Researcher: A phenylalanine on a strand, next to a long helix, marks this site on the large ribosomal subunit protein bL9 from Mycoplasma genitalium. The target sequence is: MKIILKQDVAKLGKRFDVVEVKDGFAIHFLFPKKLAAPLTKKAIANRDLFLKQQQEQYQKNRALAEKLKLVIEQTPLTFQLKQHDGKPYGSIITKQIINLAKQQRLDLQRFMFKDNVRLQFGEHKLILHLFEEITATLTVIVNPENGTTN

The starting minibinder, 63 residues long, is: EMTEEEMEEQLAALQARLRAAEQKEASGEGDEDTEREIQMLIIEIMLLRHHIGQARERRRAAQ

Modeller: Every structure and binding effect here comes from prediction, not laboratory testing. The binder meets the target with its second helix. Binder I43, M46 and L47 gather around target L68, with I43 and L47 also reaching target L64. Binder Q39 rests on target F111, and binder M40 touches that strand phenylalanine, F131. Binder E44 forms a salt bridge with target K60.

Researcher: What happens with I42→M + I43→M + E44→K?

Modeller: Predicted binding is much weaker. The model can no longer place the binder reliably. At the start, I42 lies against target Q109, I43 sits among target L64, L68 and M112, and E44 pairs with target K60. Flexible methionines may fit less snugly, and the lysine reverses a charge, but this step cannot separate those effects.

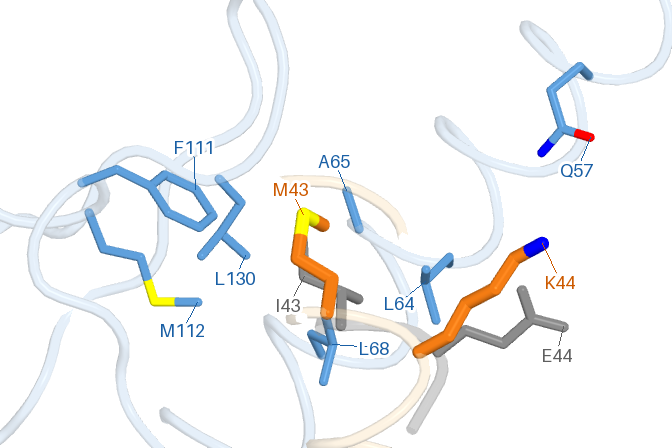
I43→M and E44→K near target L64, L68 and M112, with old side chains gray, new ones orange and target residues blue. Here and below, any dashes link polar atoms that lie close in one sampled model; the text counts only contacts that most of the models share.

Researcher: And L47→Q, from the starting design?

Modeller: That variant is far less likely to bind, by the model, and has no dependable placement. L47 nestles against target L64, K67 and L68. Glutamine probably brings a polar amide into a greasy spot that offers it few hydrogen bonds.

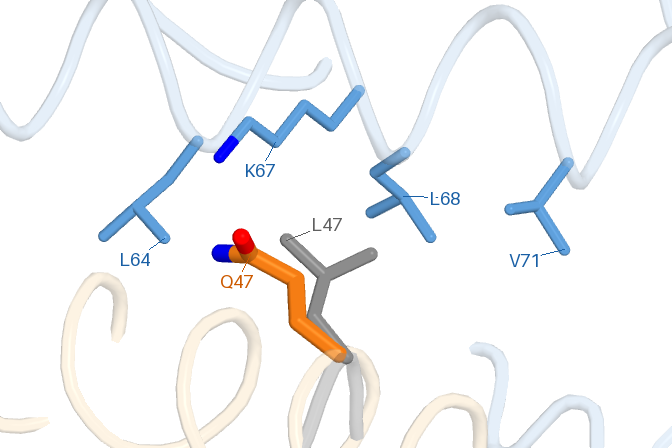
L47→Q laid onto the earlier pose, with target L64, K67 and L68.

Researcher: How does Q39→M fare?

Modeller: The calculation strongly disfavors it. Q39 leans on target F111, and with methionine the docking becomes uncertain. Methionine usually suits an aromatic neighbor, so that contact does not explain the result.

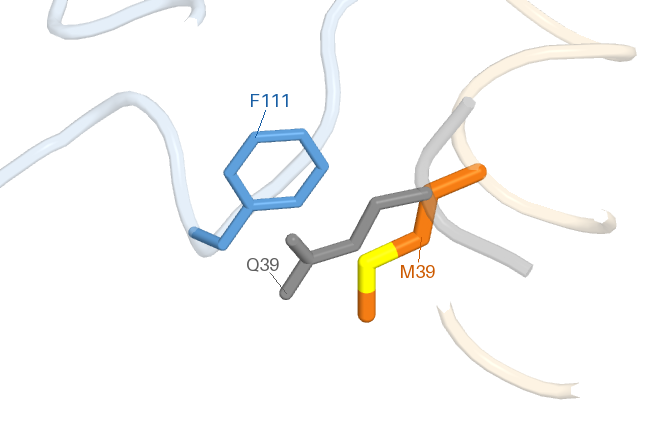
Q39→M beside target F111.

Researcher: What about Q39→V?

Modeller: It is expected to be a much weaker binder, with no trustworthy pose to inspect. Valine is shorter, branched and less suited to a helix. Since both nonpolar replacements fare badly, glutamine's polar tip may matter in this partly exposed position by target F111, though no hydrogen bond is there to confirm it.

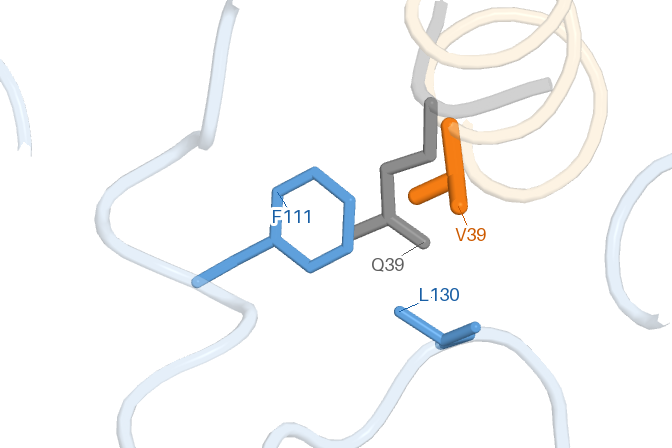
Q39→V with target F111 and L130.

Researcher: What does R36→L do?

Modeller: Predicted binding is stronger. R36, near the beginning of the second helix, has no lasting contact with the target, whereas leucine settles against target F131. Covering an aromatic ring with a nonpolar side chain plausibly extends the hydrophobic interface. This design becomes the running best.

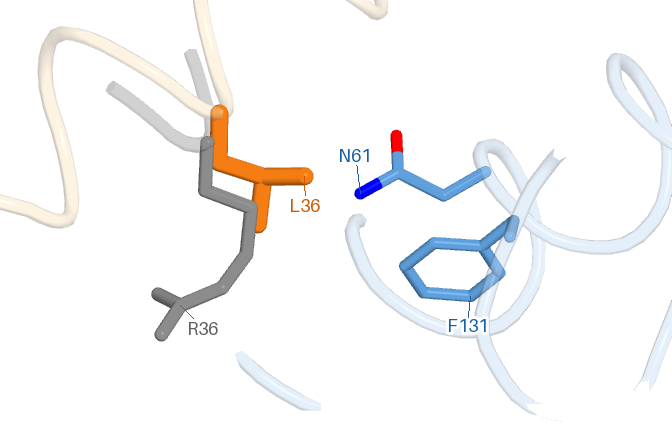
R36→L with target N61 and F131.

Researcher: With L36 in place, what about E44→K alone?

Modeller: The model makes it far less likely to bind and finds no convincing arrangement. E44 pairs with target K60 and rests on target L64. Lysine removes the attraction and would put two positive charges together. This replacement could by itself account for the earlier triple result, leaving the effect of those methionines unknown.

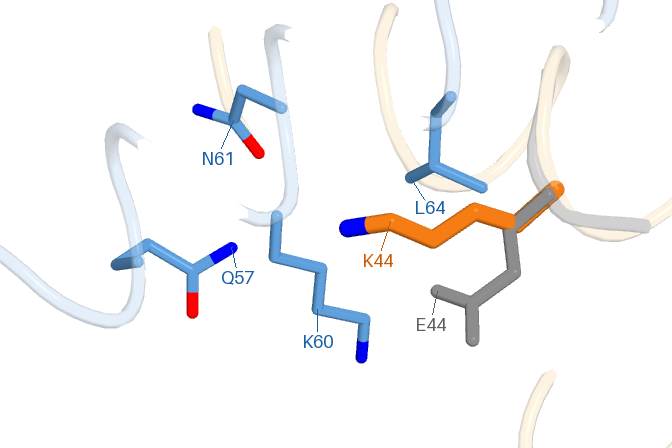
E44→K laid onto the earlier pose, near target K60 and L64.

Researcher: How about E1→S + E9→A + L18→Y?

Modeller: Predicted binding is about the same. Position 1 is at the binder's tip, and 9 and 18 are in its first helix. None engages the target before or after, which fits the lack of effect. The running best stands.

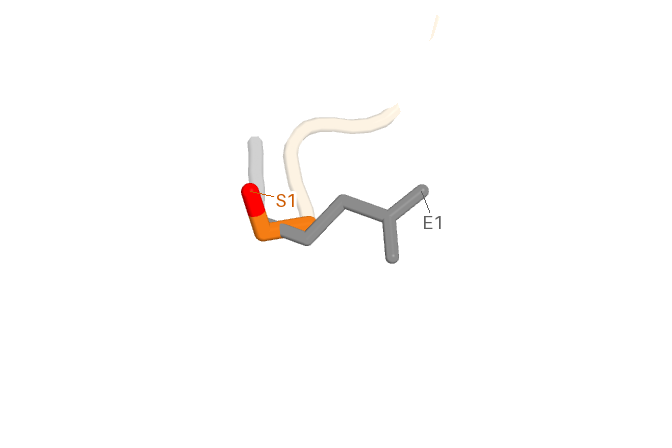
E1→S, with no target residue close enough to draw.

Researcher: What comes of D33→S + R49→K + Q54→K?

Modeller: The calculation favors this combination. None of the old side chains, all on the second helix, holds a steady contact. Now K49 lies against target D107 and forms a salt bridge with it, while S33 grazes target F50 and binder K54 brushes target R105.

The binder also shifts. L36 gains packing on target Q57 and a backbone hydrogen bond to target N61, and Q39 moves from target F111 to F131. M40 leaves target L64, and E44 loses its bridge to target K60. The new charge pair is a plausible contributor, but no single replacement can take the credit. All three carry into the running best.

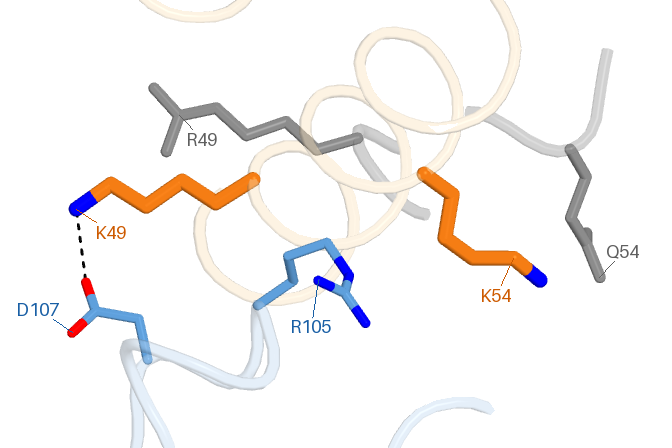
R49→K and Q54→K with target R105 and D107.

Researcher: And M46→I + K49→Q + H50→E on that design?

Modeller: A much weaker binder is expected, and its position on the target is unresolved. In the running best, M46 reaches among target L68, D107, L108 and M112, and K49 pairs with target D107. H50 touches target V71 and hydrogen-bonds to the backbone of target R105. Isoleucine shortens the reach, glutamine drops the positive charge, and glutamate adds a negative one near target D107. Any of these could be responsible.

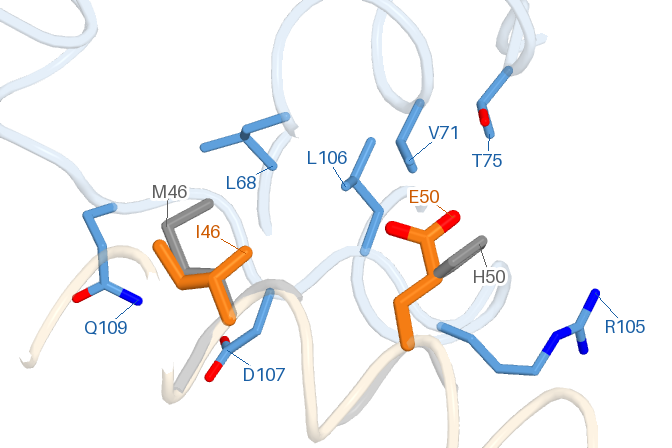
M46→I and H50→E laid onto the earlier pose, with target L68, V71, R105 and D107.

Researcher: What does L18→Y do by itself?

Modeller: The calculation shows no real preference. Neither side chain reaches the target from the first helix. Elsewhere, binder R60 comes near the like charge of target R105, with no evident cost. L18 stays.

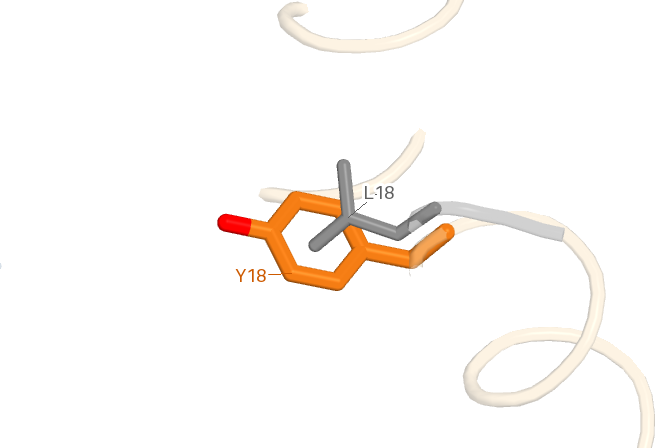
L18→Y, with no target residue within drawing range.

Researcher: What about L36→R, restoring the original residue?

Modeller: Predicted binding is weaker. By now L36 is surrounded by target Q54, Q57, Y58 and F131, with its backbone bonded to target N61. Arginine trades all that for a salt bridge with target E132, and the pose moves. Q39 returns from target F131 to F111, M40 goes from target K60 to F131, I42 leaves target F111, and E44 regains target K60. The salt bridges apparently do not repay the lost packing, so leucine remains.

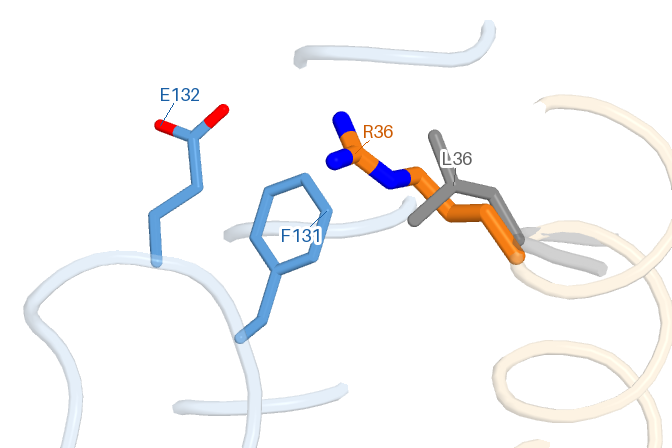
L36→R near target F131 and E132, with the old binder laid onto the new pose.

Researcher: How does M40→G turn out?

Modeller: It is more likely to bind, by the model. M40 presses on target K60 and N61, while glycine only skims target Q57, N61 and L64. Meanwhile, S33 settles onto target F50 and E44 recovers its bridge to target K60. Glycine normally costs helix stability, so I infer that methionine crowds this spot and removing it lets the neighbors seat better. G40 joins the running best.

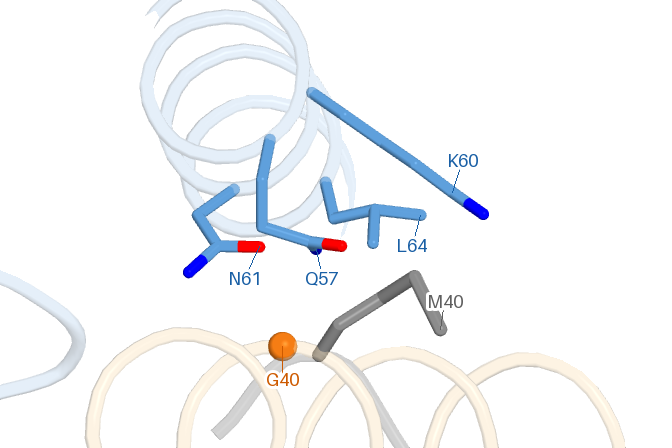
M40→G facing target Q57, K60, N61 and L64.

Researcher: What happens with M46→F?

Modeller: Predicted binding hardly changes. The ring keeps methionine's contacts with target L68, D107, L108 and M112 and adds target I72 and L106. Binder I42 picks up target Q109, while E44 slips off target L64. The pocket seems to accept either large nonpolar residue without rewarding the extra bulk, and M46 is retained.

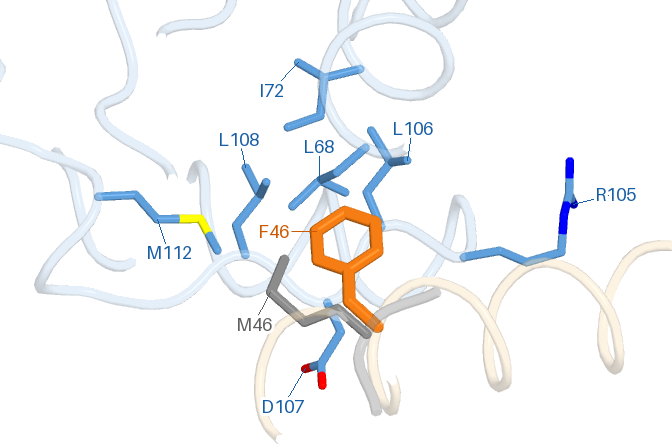
M46→F among target L68, I72, L106, L108 and M112.

Researcher: And E44→L?

Modeller: It is expected to bind about as well as the running best. Leucine loses the salt bridge to target K60 but still rests on target L64. The bridge therefore looks dispensable here, suggesting that lysine's trouble is its positive charge, although that result comes from an earlier design. E44 stays.

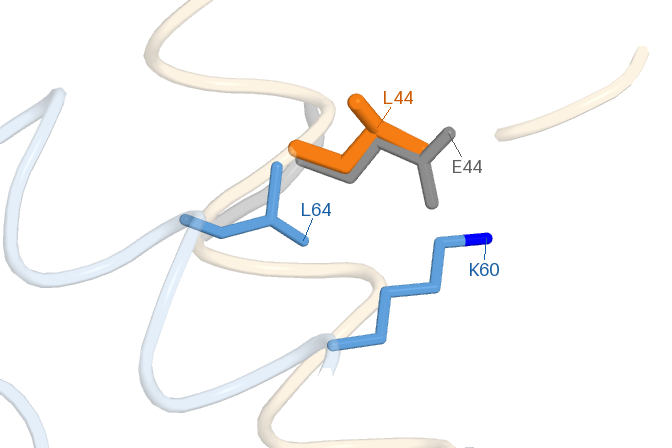
E44→L beside target K60 and L64.

Researcher: What about E25→R + M46→F + H50→Y?

Modeller: The calculation neither favors nor disfavors it. Position 25, in the first helix, stays clear of the target, and F46 fills the pocket as before. Y50 keeps contact with target V71 and lies against target R105 and L106, but lacks histidine's hydrogen bond to the target backbone. Packing may make up for that bond. None of these is kept.

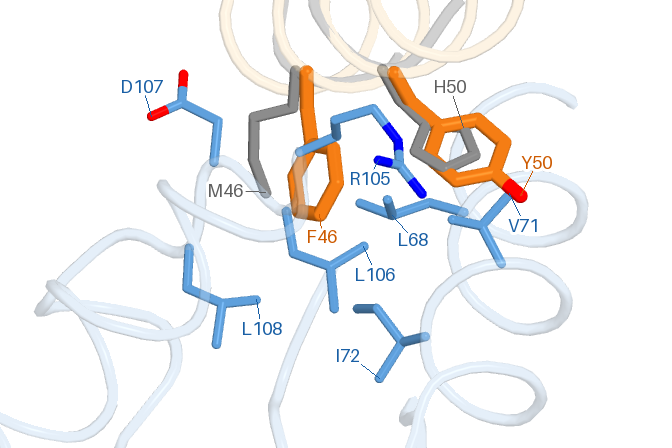
M46→F and H50→Y with target L68, V71, R105 and L106.

Researcher: What does K49→P do?

Modeller: This variant is less likely to bind, by the model. Proline touches target R105 but gives up lysine's packing and salt bridge with target D107. Binder H50 loses its hydrogen bond to the backbone of target R105, binder E57 loses its salt bridge to that arginine, and binder R56 approaches it with a like charge. Proline cannot donate a helical hydrogen bond, so distortion probably adds to the lost charge pair. K49 remains.

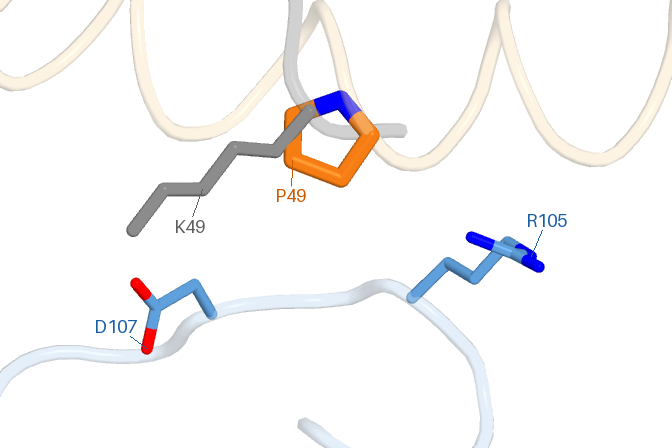
K49→P with target R105 and D107.

Researcher: Which design comes out best overall?

Modeller: The one carrying D33→S + R36→L + M40→G + R49→K + Q54→K. Its predicted binding is much stronger than at the start, and its interface is modelled with confidence. Its sequence is: EMTEEEMEEQLAALQARLRAAEQKEASGEGDESTELEIQGLIIEIMLLKHHIGKARERRRAAQ

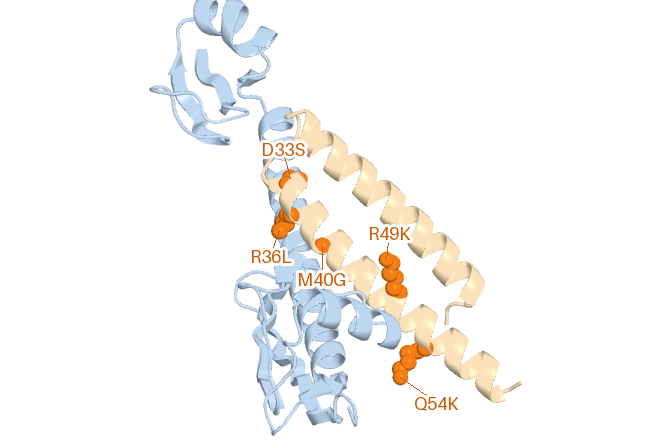
The final complex, with the target pale blue, the binder pale orange and side chains that differ from the start as orange spheres.

Researcher: So what does this target want from a binder?

Modeller: The predictions favor a helix with nonpolar I43, M46 and L47 covering the patch around target L64 and L68, with phenylalanine also tolerated at 46. They favor leucine over arginine at binder 36, against target Y58 and F131, and glycine over methionine at 40, where the helices come close. Binder Q39 and I42 cover target F131 and F111.

Around that core, the favored design pairs binder D31 with target R15, K49 with target D107, and E57 with target R105, though these pairs are not weighed individually. Binder 44 accepts glutamate or leucine, and 50 appears to accept histidine or tyrosine. The replacements tried in the first helix make little difference. The predictions argue against lysine at binder 44, polar glutamine at 47, proline at 49 and, at least in the starting pose, methionine or valine at 39.